Side-chain replacements in a nanobody against a DUF3168 protein

The target was a DUF3168 domain-containing protein from Rhizobiaceae, possibly a single domain of a longer chain. Its site consisted mostly of loops, bordered by helix and strand residues, and offered a mixture of aromatic, aliphatic and charged groups. All structures and binding effects described here are model predictions, and none was measured in an experiment.

Target sequence: MTLTPSLDLQDMIYRRLISDETITWPVFDRSPDNQPTSPVGYIEFGPEDIQEDDDECITGTNHQFQVDLYRNQDGMADLKQQMGLVKQSLHNYPGELTDNALHSIRYIRSTVVKEPDGINYHGVVQFEALVESDIS

Starting nanobody (VHH), 114 residues: QVQLVESGGGLVQAEGSLRLSCLVSGDIFEYNPLGWYRQAPGKQREFVARIARDGYTKYADSVRGRFTISKDNSKKTLYLQMGSLQPEDTAVYYCRLLGVDDYWGQGTQVTVSS

A model of the two together, with the target as the first chain:
């Protein structure tokens, strides 16, 4: 089965994050409804915005995606550290996709938001990836 | 409370096999990445193998093809199957549960004689 650019990209990012020794928090690719109560921090894929980015010779897509980090206790320093490590892990990472070609992946920005309960923090690390479709 | 208890170490001849186990107390076993590390005398602790929540594995180059990491969520046990053992594999082997807080076992000795 040929992977779409979005899925191919997400699979590569997932494998990069779980194989990077500096990334120690559990990484979820959107699966179980239950969230662990311990550990109190985890990483998850957030929303993705995809736009066509064709030029004269290349069929491609521009993927603006984000990696979400959640810290459930009063651990903003730990959250910021892990966000920085996620940035380092993915910025300009020369990854290979399965059925498509990764042209580039670059960091855009980070944001930390305190959730309404006043205890939990949500970190967002945003990236842009240019993906060339292997095909016609 | 999270505790890790390794077992299965011992003395083995070169080219032999051993299976290490790590029993993890706590309900975070299933979700967190788990790993094996080792420390030979006079050396720094080094990475051996890691397994993610969904079963994705990574190995150090020195053990790829000879060692297999696995886990059993129902028994909350992490395993390391070690084959084709060589004297340079002699070390104390530690299991690790990764996350916001790191948890380590106390280690189990593996000694490979020539």
């Amino acid at each position: 089965m040929t992977l779409t650019p979005s899925l191919d990209l997400q699979d590569m990012i997932y494998r990069r994050l779980i194989s990077d020794e500096t990334i120690t928090w559990p990484v979820f690719d959107r699966s179980p409804d239950n969230q662990p109560t311990s550990p109190v921090g985890y990483i998850e894929f957030g929303p993705e915005d995809i736009q066509e980015d064709d030029d004269e010779c290349i069929t491609g897509t521009n993927h603006q995606f984000q990696v979400d980090l959640y810290r459930n206790q009063d651990g903003m320093a730990d959250l910021k550290q892990q966000m920085g490590l996620v940035k380092q892990s993915l910025h300009n990472y020369p990854g290979e996709l399965t059925d498509n070609a990764l042209h580039s992946i670059r960091y855009i920005r980070s944001t930390v938001v305190k959730e309404p309960d006043g205890i939990n923090y949500h970190g967002v690390v945003q990236f842009e990836a240019l993906v060339e479709s292997d095909i016609s | 409370q999270v505790q890790l208890v390794e077992s299965g170490g011992g003395l083995v001849q070169a080219e032999g096999s051993l299976r290490l186990s790590c029993l993890v107390s706590g309900d975070i076993f299933e979700y967190n990445p788990l790993g094996w590390y080792r420390q030979a005398p006079g050396k720094q602790r080094e990475f051996v193998a890691r397994i993610a929540r969904d079963g994705y594995t990574k190995y150090a180059d020195s053990v790829r093809g000879r060692f297999t990491i696995s886990k059993d969520n129902s028994k909350k046990t992490l395993y390391l199957q070690m084959g084709s053992l060589q004297p340079e594999d002699t070390a104390v082997y530690y299991c690790r549960l990764l996350g916001v807080d790191d948890y380590w076992g106390q280690g189990t000795q593996v000694t490979v004689s020539s």

Residues are numbered sequentially along each chain, without an antibody numbering scheme. In the starting model, the binder's CDR1 lay against the target's Pro26, Phe28 and Pro36. CDR2 covered the helix bearing Tyr14 and Ile18, and CDR3 reached Thr24 and Trp25. Each mutant carried a single replacement and was compared with the reference, meaning the best design up to that point.

Mutant 1. With serine in place of Leu98, in the binder's CDR3, the predicted complex appeared less stable than the reference. Leucine had rested against the target's Thr24, whereas the mutant could not be placed on the target with confidence. Serine is short and polar, so it plausibly failed to supply the nonpolar cover that leucine gave the threonine. The starting design remained the reference.

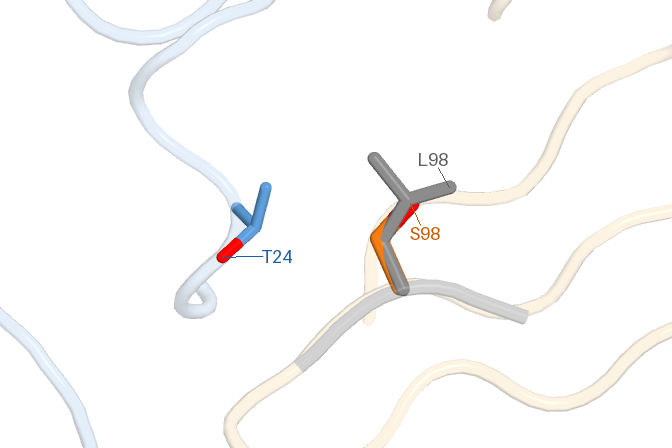
Serine in place of Leu98 near the target's Thr24, with the old side chain gray, the new one orange and target residues blue, as in all the close-ups. Each close-up shows one of several predicted models, with close polar atoms joined by dashes; a bond that most other predictions lack is treated as absent in the text.

Mutant 2. For serine in place of Tyr31, in CDR1, predicted binding deteriorated. The tyrosine had lain against the target's Phe28 and Pro36, and again no reliable arrangement emerged for the mutant. A small hydroxyl side chain may have been a poor partner for these nonpolar rings, although the cause was uncertain without a dependable structure. Tyr31 was kept.

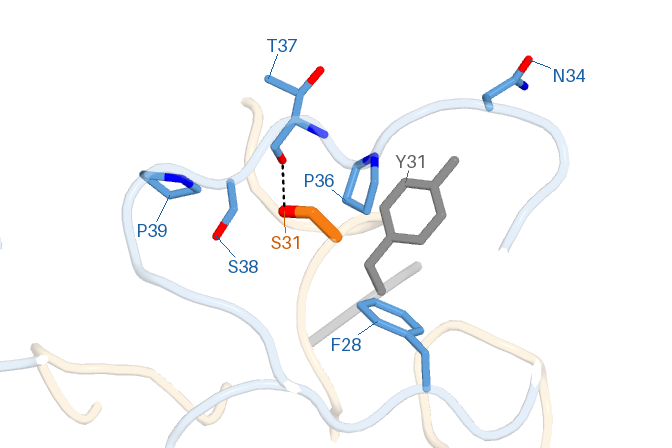
Serine in place of Tyr31, with the target's Phe28, Asn34 and Pro36 among the residues drawn.

Mutant 3. The design with valine in place of Lys58, in CDR2, outperformed the reference in predicted binding. Lysine had touched the target's Ser19 and formed a hydrogen bond to its backbone. Valine kept only the packing, and the binder's Arg50 also lost its hydrogen bond to the backbone of the target's Ile23. The contacts alone therefore did not explain the gain. One possibility was that a compact side chain covered Ser19 without the cost of immobilizing a long, charged lysine. Val58 was carried forward in the new reference.

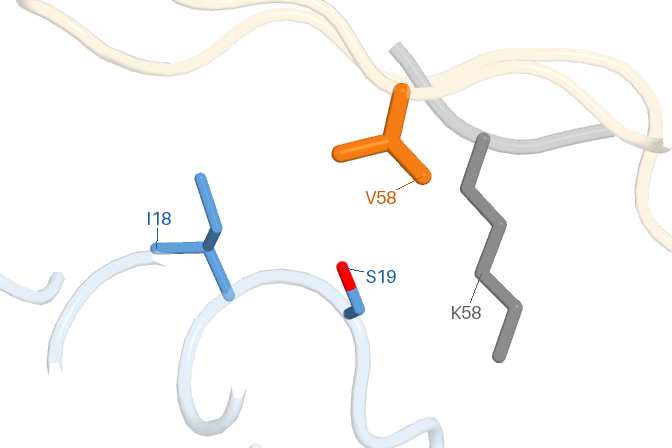
Valine in place of Lys58, beside the target's Ile18 and Ser19.

Mutant 4. The computed outcome for tyrosine in place of Arg53, in CDR2, was strongly positive for binding. Arginine had formed a salt bridge with the target's Asp29 in the starting model, but in the current reference it only leaned on Phe28. Tyrosine retained the Phe28 contact and made a hydrogen bond to Asp29. Elsewhere, the binder's framework Tyr37 gained a hydrogen bond to the target's Glu21, and Arg50 recovered its bond to the Ile23 backbone. A rigid ring tipped with a hydroxyl probably suited the neighbouring aromatic and acidic residues better than a flexible cation did. This design, with Val58 and Tyr53, became the reference.

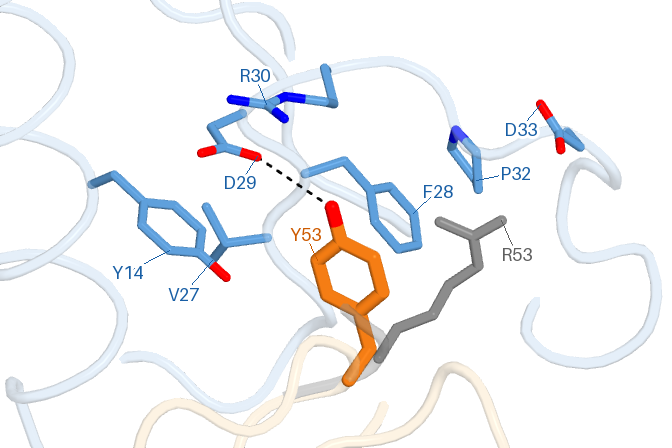
Tyrosine in place of Arg53, with the target's Tyr14, Phe28, Asp29 and Pro32 among the residues drawn.

Mutant 5. When it came to proline in place of Asp54, in CDR2, modelled binding got worse. Aspartate had both packed against the target's Tyr14 and hydrogen-bonded to it, despite lying near the like charge of Asp29. Proline only grazed Tyr14. The binder's Tyr53 lost its bond to Asp29, while gaining contact with Pro32 and a backbone hydrogen bond to Tyr14, and the binder's Gly99 added a hydrogen bond to Thr24. These gains evidently did not compensate, perhaps because proline lacks a polar side chain and constrains the loop. Asp54 was retained.

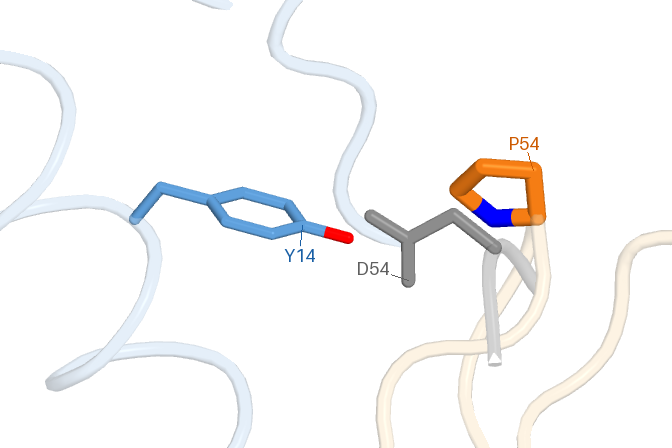
Proline in place of Asp54, next to the target's Tyr14.

Mutant 6. Carrying phenylalanine in place of Tyr56, in CDR2, the modelled complex appeared about as stable as the reference. Both rings lay against Arg15 and Ile18 on the target's helix, which suggested that the ring did the work and the hydroxyl added little. The hydrogen bond from the binder's Tyr37 to the target's Glu21 disappeared without an evident penalty. With no advantage shown, the replacement was not adopted.

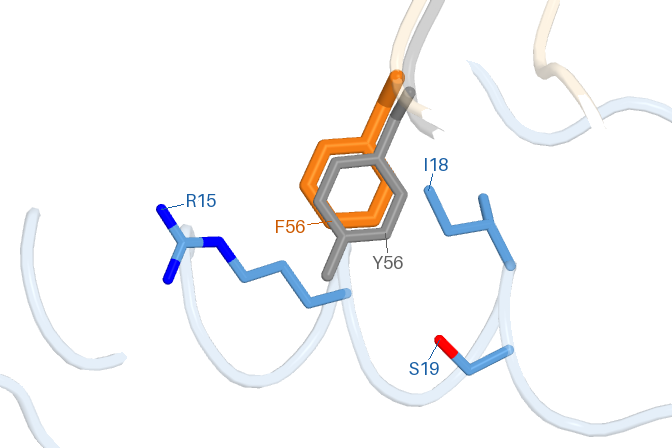
Phenylalanine in place of Tyr56, with the target's Arg15, Ile18 and Ser19.

Mutant 7. For glutamine in place of Asp54, predicted binding deteriorated sharply. The aspartate had been bonded to the target's Tyr14, but the mutant yielded no trustworthy complex to inspect. Glutamine removes the negative charge near the target's Asp29 and can still form hydrogen bonds, yet it is longer than aspartate. Together with the proline result, this suggested that the short carboxylate's fit to Tyr14, or its influence on loop shape, mattered more than the nearby repulsion. The reference was unchanged.

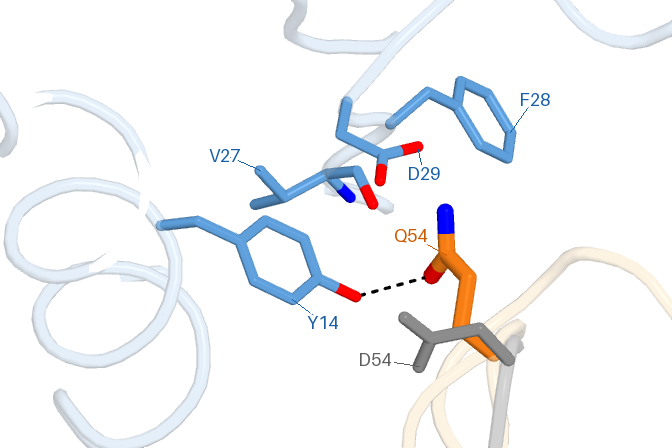
Glutamine in place of Asp54, with the target's Tyr14, Val27, Phe28 and Asp29.

Mutant 8. The design with asparagine in place of Ala52, in CDR2, underperformed the reference in computed binding. Both residues touched the target's Ile18, and the amide gained no hydrogen bond to the target. A polar group pressed against a hydrocarbon side chain gives up water without finding a new partner, which may have accounted for the loss. Ala52 stayed.

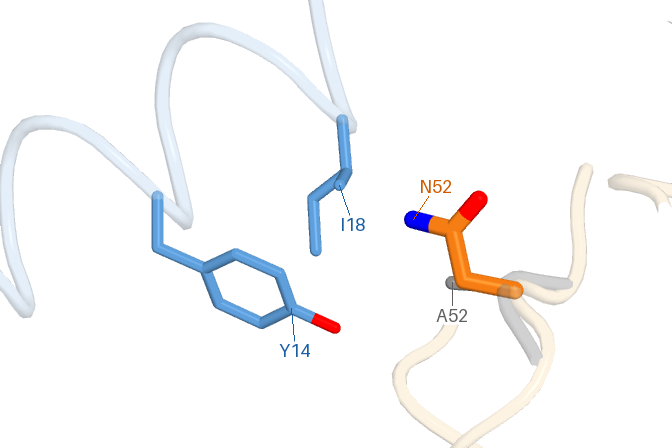
Asparagine in place of Ala52, near the target's Tyr14 and Ile18.

Mutant 9. The computed outcome for lysine in place of Arg50, in CDR2, was essentially flat for binding. Arginine had hydrogen-bonded to the target backbone at Ile18 and Ile23, and had lain along Glu21, forming a salt bridge with it. Lysine kept the Ile18 backbone bond and packed against that residue, but gave up the others. A long, positively charged donor seemed sufficient here, and the salt bridge appeared dispensable in this exchange. The reference kept Arg50.

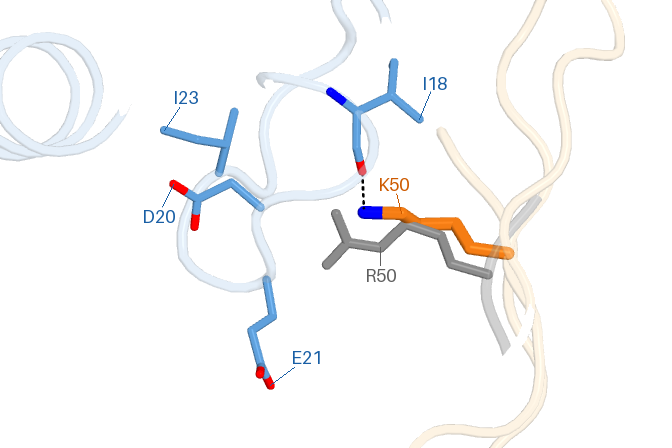
Lysine in place of Arg50, with the target's Ile18, Asp20, Glu21 and Ile23.

Mutant 10. When it came to leucine in place of Val100, in CDR3, predicted binding got much worse. Valine had nestled against the target's Trp25, Gly41 and Arg71. Leucine kept these neighbours and added Val40, while the binder's Tyr37 lost its bond to the target's Glu21. That bond had also vanished harmlessly in mutant 6, so its loss was unlikely to be the whole explanation. More plausibly, the longer side chain fitted poorly in a space suited to valine. The replacement was discarded.

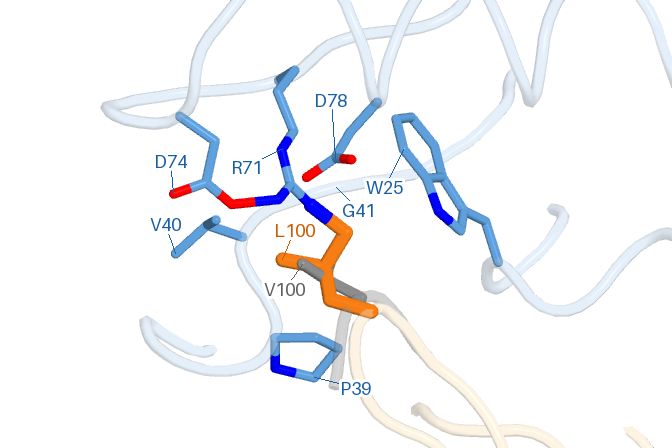
Leucine in place of Val100, with the target's Trp25, Val40, Gly41 and Arg71 among the residues drawn.

Mutant 11. Carrying serine in place of Gly99, in CDR3, the predicted complex appeared far less stable than the reference. Glycine had made a backbone-to-backbone hydrogen bond with the target's Thr24, and the mutant's position on the target was left uncertain. Glycine permits close approach and backbone angles that other residues resist, so even a small side chain may have disturbed this pairing. Gly99 was kept.

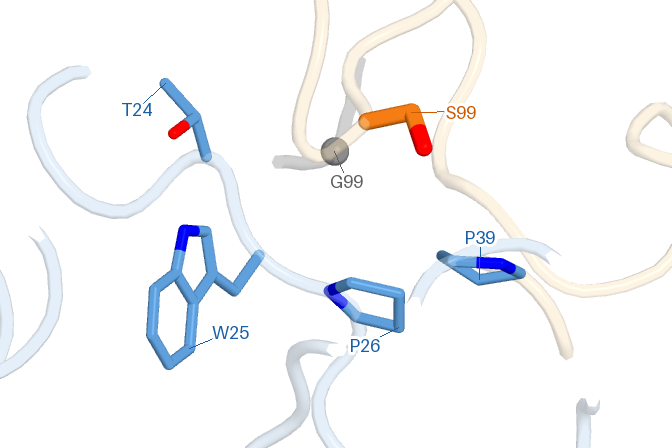
Serine in place of Gly99, laid onto the earlier design's pose, with the target's Thr24, Trp25, Pro26 and Pro39.

Mutant 12. For alanine in place of Tyr31, predicted binding persisted about unchanged. In the current reference, the tyrosine touched the target's Phe28, Pro32 and Asn34 and hydrogen-bonded to the Asn34 backbone. Alanine preserved only the Phe28 contact, which implied that nonpolar contact there was the useful part. Serine had fared worse at this position, possibly because of its polarity, although it was tested in the starting design and the comparison was therefore indirect. The reference retained Tyr31.

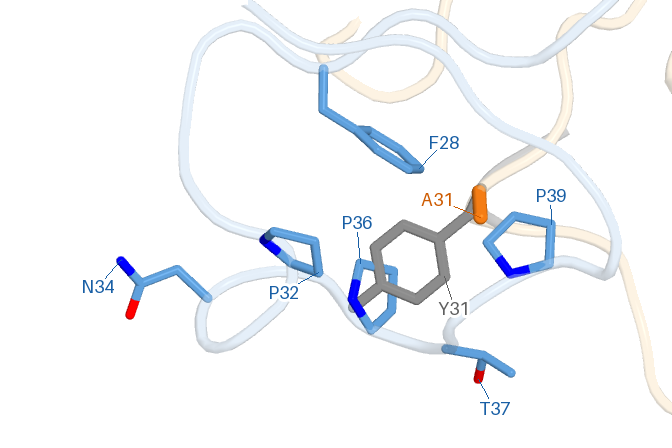
Alanine in place of Tyr31, with the target's Phe28, Pro32, Asn34 and Pro36 among the residues drawn.

Mutant 13. The design with aspartate in place of Gly99 fell far short of the reference in modelled binding. The backbone bond to the target's Thr24 was lost, and aspartate merely brushed Thr24, Pro26, Pro39, Val40 and Gly41. The binder's Arg50 also lost its bond to the target's Ile23 backbone. Since neutral serine had been very costly too, the common problem was probably the presence of a side chain, with charge perhaps an added burden. Gly99 remained.

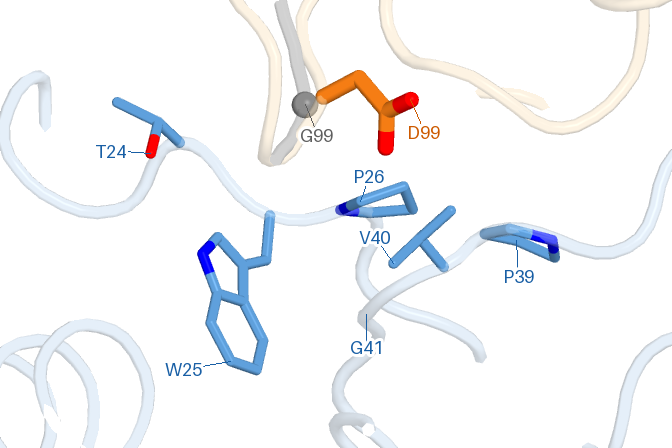
Aspartate in place of Gly99, with the target's Thr24, Trp25, Pro26, Pro39, Val40 and Gly41.

Mutant 14. The computed outcome for tryptophan in place of Val100 was strongly negative for binding. The large ring still met the target's Trp25 and Gly41 and reached Pro39 and Val40, but lost valine's contact with Arg71. The bond between the binder's Tyr37 and the target's Glu21 was again absent. As with leucine, extra hydrophobic bulk brought new neighbours and a poorer result, consistent with limited room at this spot. Val100 was retained.

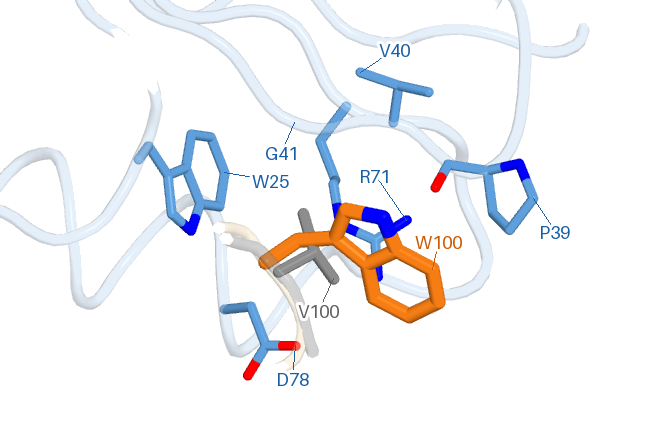
Tryptophan in place of Val100, with the target's Trp25, Pro39, Val40, Gly41 and Arg71 among the residues drawn.

Mutant 15. When it came to glycine in place of Tyr31, predicted binding got worse. Tyrosine's contacts with the target's Phe28, Pro32 and Asn34 gave way to a faint touch on Pro26 and Phe28, and the binder's Tyr37 lost its bond to Glu21. Because alanine had been tolerated, the position seemed to need at least a methyl group, either to meet Phe28 or to keep CDR1 from becoming too flexible. The reference stood.

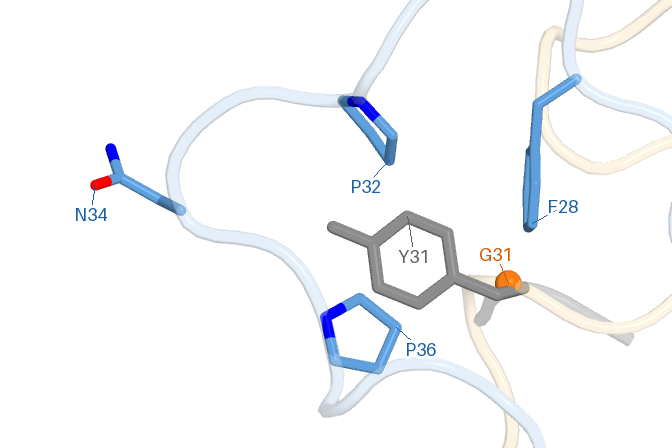
Glycine in place of Tyr31, with the target's Phe28, Pro32, Asn34 and Pro36.

The best design overall was mutant 4, with valine in place of Lys58 and tyrosine in place of Arg53. Its predicted binding was far better than that of the starting design, although its modelled interface was only moderately confident.

Final sequence: QVQLVESGGGLVQAEGSLRLSCLVSGDIFEYNPLGWYRQAPGKQREFVARIAYDGYTVYADSVRGRFTISKDNSKKTLYLQMGSLQPEDTAVYYCRLLGVDDYWGQGTQVTVSS

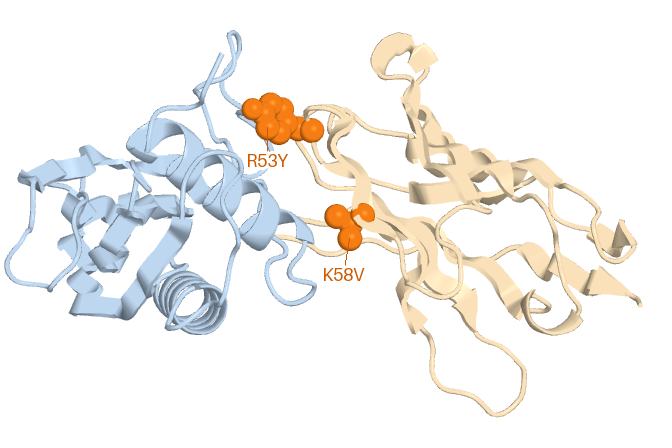
The whole final complex, with the target pale blue, the binder pale orange and the side chains that differ from the start as orange spheres.

Against this target, the predictions favored close fit over added contacts. In CDR2, they favored tyrosine at binder position 53 to span the target's Phe28 and Asp29, aspartate at 54 against Tyr14, and compact valine at 58 over Ser19. The target's Ile18 was well served by alanine at 52 and either aromatic ring tried at 56, while arginine or lysine at 50 could bond to its backbone. In CDR3, they favored leucine at 98 and glycine at 99 against the target's Thr24, followed by valine at 100 beside Trp25, Gly41 and Arg71. In CDR1, position 31 needed some nonpolar contact with Phe28, for which alanine sufficed. The changes to avoid, by these predictions, were a side chain at 99, greater bulk at 100, proline or glutamine at 54, serine or glycine at 31, and small polar residues at 52 or 98.